Substitutions in a minibinder against a Nematocida protein

The starting design is a 92-residue helical minibinder that meets its target with its third helix, its fourth helix and the loop between them. The target is the serine-threonine kinase receptor-associated protein from Nematocida. All structures here are computed rather than measured, and each change in binding reflects how a structure prediction model scores that variant's interface.

Target sequence: MEVKHCGQKTAEELEGLILPNDSCTLRYHKKPIKTVKFNHDGDLLFSSCTEASLLVWRVSTGEMLGKYPGHEGAVVGFDINQEDTRIVSAGADRRSNLYDIETGKLMFSFNTVVTTRDVSFTADSRRIVLCTDAIMKEKPKLWVFDAVSGELINQTVIPSTPVAIRATIDNKILYGDTEGSLTLVDERTFGEISSKKVHQSKITSLTPSFCNTYFVSASTDFKSKIIRADNEITPVREFLSDSPNNAARVSPDNRILVSAGGVDARDVTTSTGQGNFNIEFFDCATSKLVGYYKTHFGTVNTLDIHPSGNAIASGGEDGVLHLVKMDDEAFINAPFVTIEENEA

Starting binder sequence: MIKLNLDEFSNEEFKNYKFNDYQKEFLEKFLKKMEELLEKYKDDDDAYDKILDEISEFLLKYFAYHYDGDEDREFYKIVDDLVEELYNKYLN

From the third helix, the binder's Leu60 rests against the target's Arg94, Val114 and Ile135, and Asp53 forms a salt bridge with the target's Lys137. In the loop, Tyr67 lies across the target's Val76, Ala92 and Thr115 and hydrogen bonds to Arg117 and Asp133, while the binder's Asp70 pairs with the target's Lys202. The fourth helix places Glu71, Arg73, Tyr76 and Asp80 against the target's Arg266, Asp133, Ile135 and Met136, respectively.

Each substitution is made in the binder and compared with the template, the best design so far.

The first trial, D70Y, is computed to be unfavorable. The loop aspartate lies against the target's Lys202 and forms a salt bridge with it, whereas tyrosine only grazes that lysine. A neutral ring probably cannot make up for the lost charge pair, and the starting design remains the template.

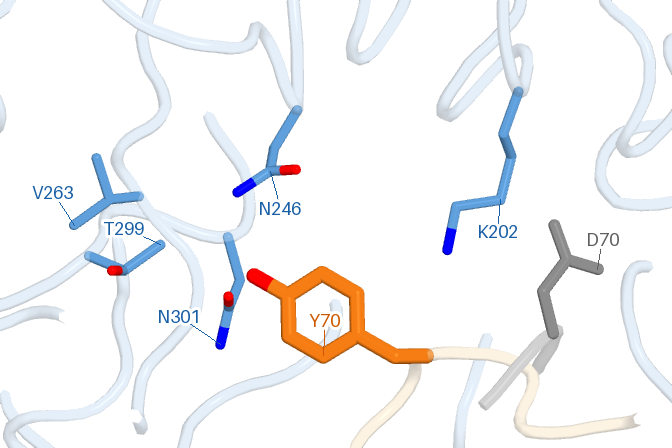
D70Y near the target's Lys202, with the old binder overlaid on the new pose, the old side chain in gray, the new one in orange and target residues in blue. Each close-up shows one of several predicted models, with close polar atoms joined by dashes; only those that persist from model to model count as bonds in the text.

G69P, one position earlier in the loop, leaves the score essentially unchanged. Glycine has no consistent contact with the target, while proline settles against the target's Arg117. The loop seems to tolerate a stiffer residue here without profiting from the contact, so the glycine stays.

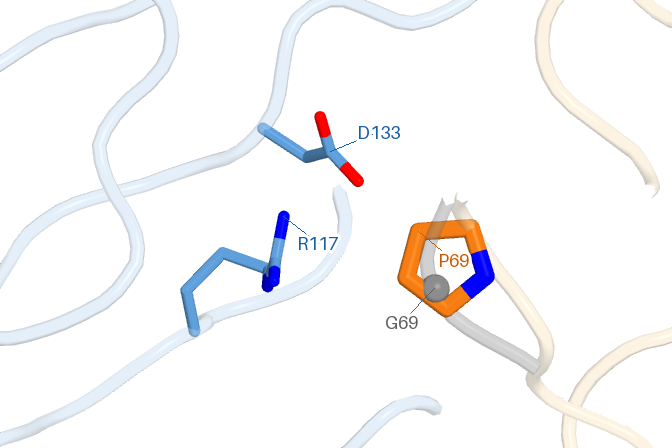
G69P beside the target's Arg117 and Asp133.

D70S underperforms in silico. Serine gives up the salt bridge to the target's Lys202 and only brushes Arg266. The binder's Glu71 also loses its pairing with that arginine, and Tyr67 comes off the target's Thr115. New links, from the binder's Glu57 to the target's Arg94 and from Asp68 to the target's Lys34, apparently do not compensate. Since a small polar residue falls short as well as a large one, missing charge is a likelier explanation than bulk.

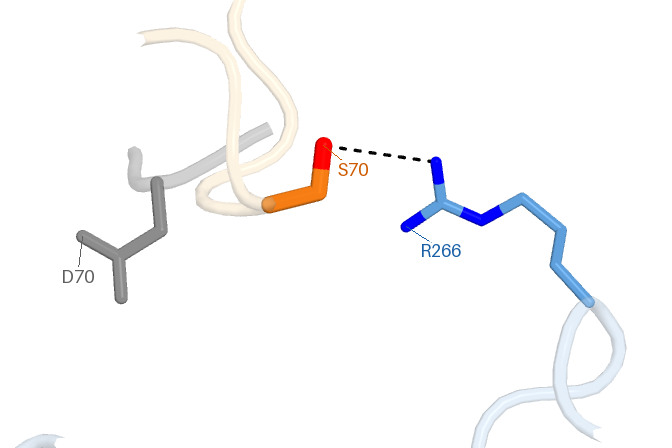
D70S near the target's Arg266, with the old binder overlaid on the new pose.

The next trial, S56L in the third helix, is superior by the score. Serine hardly reaches the target's Met136, but leucine fits against Ile135, Met136 and Glu138. The binder's Ile55 also meets the methionine, Glu57 pairs with the target's Arg94, and Arg73 hydrogen bonds to the backbone of the target's Ala134. Leucine suits a helix and probably covers nonpolar surface that serine leaves exposed. This variant becomes the template.

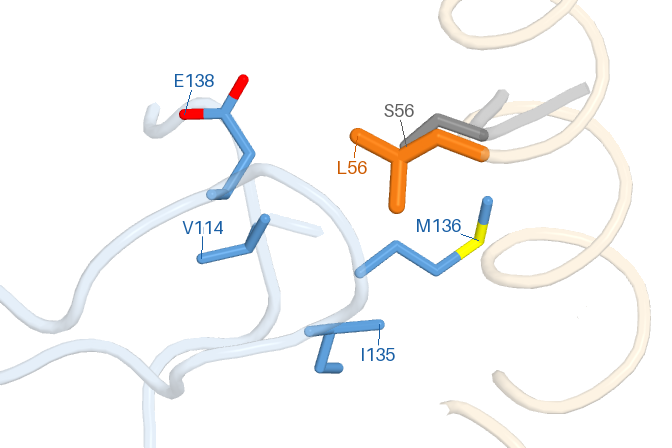
S56L among the target's Val114, Ile135, Met136 and Glu138.

On this template, D70W is computed to be unfavorable. The binder's Asp70 now forms salt bridges with the target's Arg117 as well as Lys202. Tryptophan replaces these with glancing contacts to Arg117 and Asp133, and the binder's Tyr67 loses its hydrogen bond to Asp133. The large ring appears to offer little to this charged patch, and it is not kept.

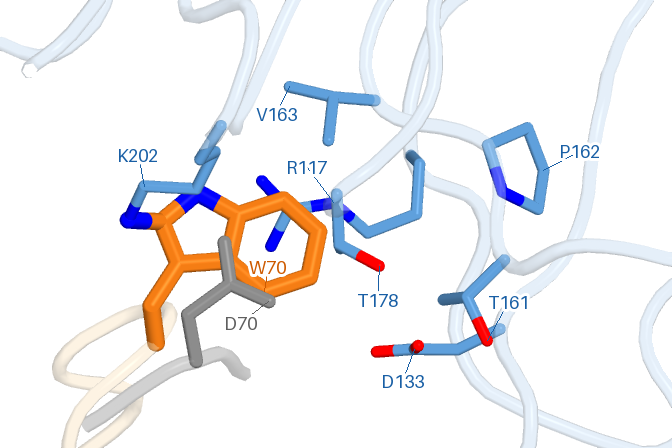
D70W with the target's Arg117, Asp133, Lys202 and nearby residues.

With L59Q, the design underperforms in silico by a wide margin. This third-helix leucine makes only light contact with the target's Ile135 and Met136, and glutamine keeps just a trace of the latter. Farther away, the binder's Asp70 loses its salt bridge to the target's Arg117, and Arg73 its hydrogen bond to the target's Ala134. The direct contacts are too slight to explain so large a drop. Leu59 may help hold the binder's helices in position, or a polar amide may be unwelcome beside the hydrophobic patch. The leucine stays.

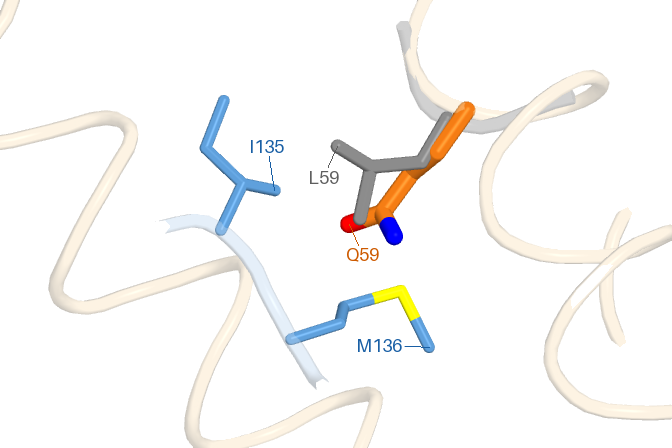
L59Q next to the target's Ile135 and Met136.

E71W, at the start of the fourth helix, is inferior by the score. In the current template, the glutamate only skims the target's Arg266. Tryptophan lies against that arginine, but the binder's Leu56, Tyr65 and Tyr67 lose contacts with the target's Glu138, Glu51 and Asp133, respectively. The local gain may come at the cost of the fit elsewhere, and the template is unchanged.

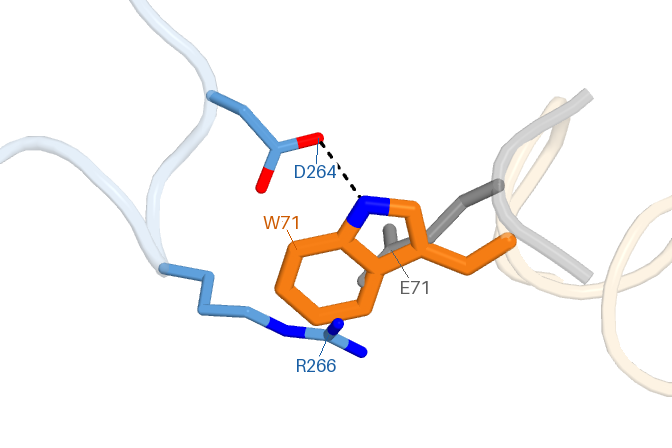
E71W beside the target's Asp264 and Arg266.

Back in the loop, D70L also underperforms in silico. Leucine abandons the salt bridges to the target's Arg117 and Lys202 and sits loosely near Ala92, Thr115, Asp133 and Ile135. The binder's Tyr67 trades its hold on the target's Thr115 and Asp133 for contact with Lys34 and Ala74. This rearrangement suggests that the aspartate helps seat the loop, and leucine is set aside.

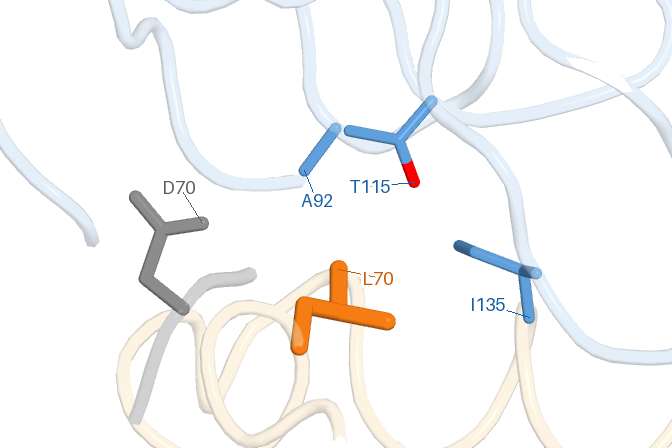
D70L near the target's Ala92, Thr115 and Ile135, with the old binder overlaid on the new pose.

E71Q comes out level with the template. Glutamine rests on the target's Arg266 and hydrogen bonds to it, where glutamate makes only passing contact. Negative charge therefore seems dispensable at this position, though the extra bond brings no predicted gain. Glu71 is retained.

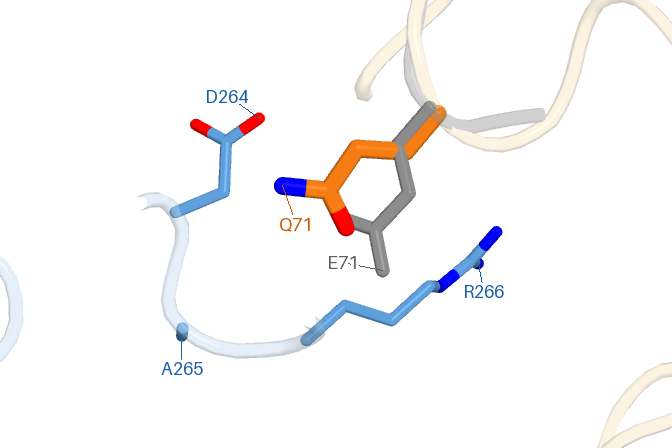
E71Q alongside the target's Asp264, Ala265 and Arg266.

The substitution E71D is computed to be unfavorable. Unlike the glutamate, aspartate forms a salt bridge with the target's Arg266, but it also brings its charge close to the target's Asp264. The binder's Asp68 pairs with Arg266 too, while Tyr67 loses its hydrogen bond to the target's Asp133. Repulsion and the lost bond may outweigh the new charge pairs, so the template stands.

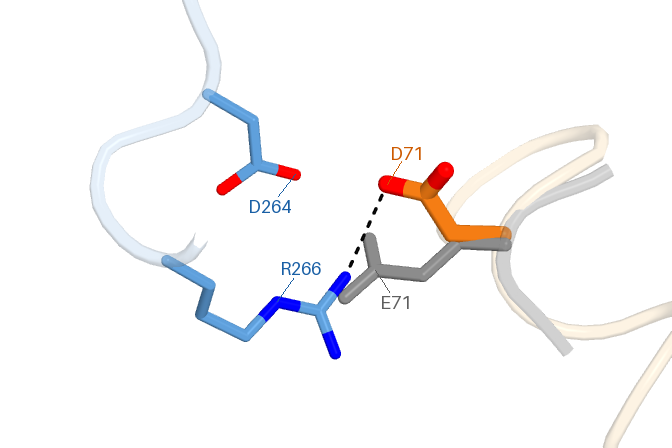
E71D with the target's Asp264 and Arg266.

L52M, in the third helix, makes no appreciable difference to the score. Methionine leans on the target's Lys137 just as leucine does, and the binder's Ile55 slips off the target's Met136. One nonpolar chain seems about as good as the other against the lysine's hydrocarbon stem, and the substitution is not carried forward.

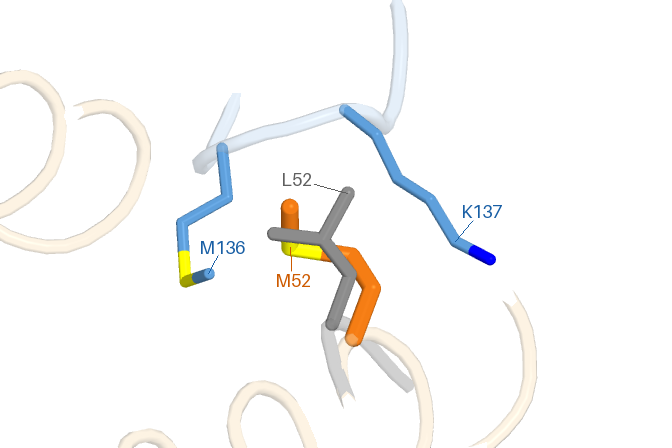
L52M beside the target's Met136 and Lys137.

At the same position, L52Y outperforms the template in silico. Where leucine meets only the target's Lys137, tyrosine covers Met136 as well and hydrogen bonds to Glu138 and the Lys137 backbone. The binder's Tyr48 and Asp80 gain contacts with that lysine, and Leu59 closes on the methionine, although Asp53 loses its salt bridge and Ile55 its contact. Tyrosine probably suits this partly polar loop because it combines a broad ring with a hydroxyl group, which neither leucine nor methionine offers. The template now carries L52Y/S56L.

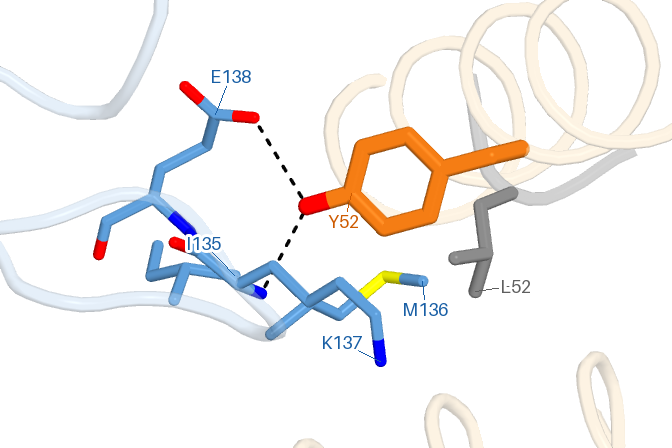
L52Y against the target's Ile135, Met136, Lys137 and Glu138.

L56S, which restores the original serine, is markedly inferior by the score. In this template, leucine contacts the target's Val114, Met136 and Glu138, while serine is left with a faint touch on Met136. The binder's Tyr52 also loses its hydrogen bond to the target's Glu138, Leu59 leaves Met136, and Glu84 loses a salt bridge to the target's Lys137. Tyr52 evidently cannot stand in for Leu56, which seems to support the surrounding contacts and is kept.

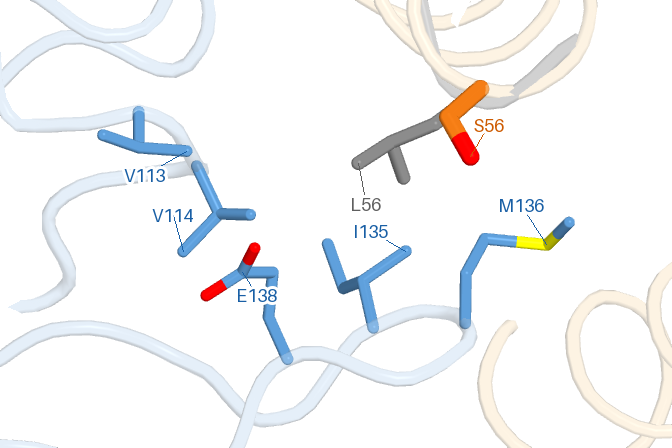
L56S with the target's Val114, Ile135, Met136 and Glu138.

E8K is computed to be neutral. Neither glutamate nor lysine engages the target from this loop near the binder's amino terminus. The binder's Leu59 loses its contact with the target's Met136, at no evident cost. The charge reversal is probably too remote to matter, and it is not adopted.

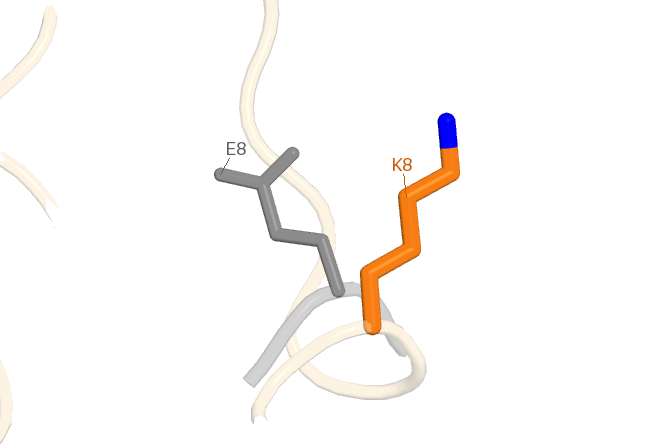
E8K, with no target residue close enough to be drawn.

In the second helix, L31E performs on a par with the template in silico. Neither side chain has lasting contact with the target. Elsewhere, the binder's Arg73 meets the target's Thr161, Asp68 nears the like charge of the target's Asp264, and Leu59 again leaves Met136. An unchanged interface score says little about what the new charge might do to the binder's own stability. Leu31 stays.

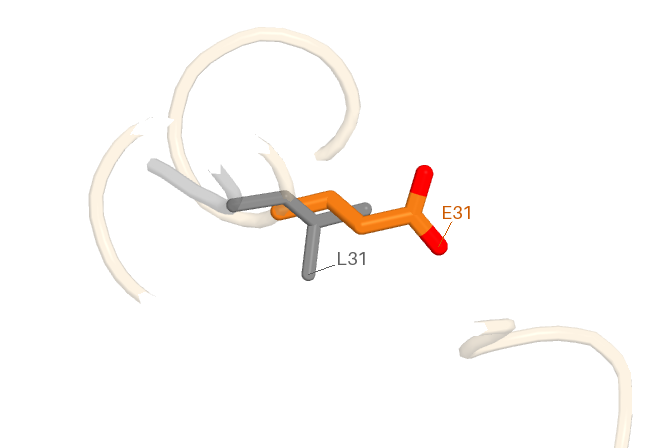
L31E, which has no target residue near enough to show.

D70N is inferior by the score. Asparagine has nearly the shape of aspartate but no charge, and it rests on the target's Thr178 in place of pairing with Arg117 and Lys202. It falls short even though it removes a like-charge approach to the target's Asp133 and the binder's Tyr67 gains packing against Arg117. This is the clearest sign that charge is what matters at position 70, and the aspartate is retained.

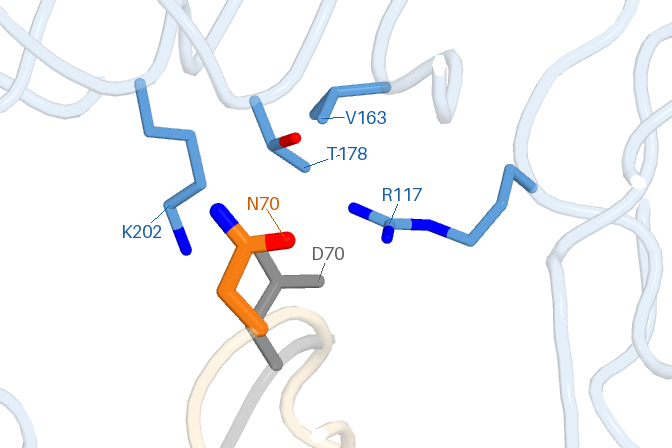
D70N among the target's Arg117, Val163, Thr178 and Lys202.

The best design overall is L52Y/S56L. It is far superior to the starting design by the score, and its interface is predicted with confidence.

Final binder sequence: MIKLNLDEFSNEEFKNYKFNDYQKEFLEKFLKKMEELLEKYKDDDDAYDKIYDEILEFLLKYFAYHYDGDEDREFYKIVDDLVEELYNKYLN

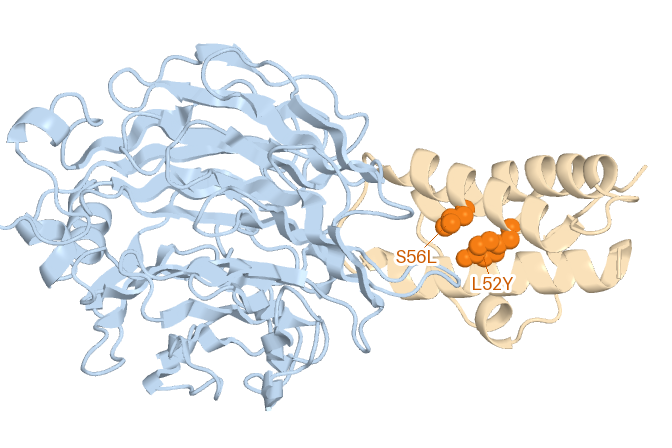
The final complex, with the target in pale blue, the binder in pale orange and the substituted side chains, Tyr52 and Leu56, as orange spheres.

For this target, the predictions favor a binder that closely covers Val114 and the loop from Ile135 to Glu138. That calls for a hydrophobic side chain such as leucine at binder positions 56 and 59, and at position 52 a tyrosine that can both pack and hydrogen bond. The binder's Leu60 and Tyr76 add nonpolar contact, while Tyr48, Asp80 and Glu84 surround the target's Lys137, though these positions are untested.

At the binder's loop, the predictions favor a negative charge at position 70, facing the target's Arg117 and Lys202. The binder's Tyr67 and Arg73, also untested, both engage the target's Asp133, and several unfavorable variants lose the tyrosine's bond. Position 71 accepts glutamate or glutamine, while the substitutions tried at positions 8, 31 and 69 change little. The choices computed to be costly are serine at 56, glutamine at 59, tryptophan or aspartate at 71, and every uncharged residue tried at 70.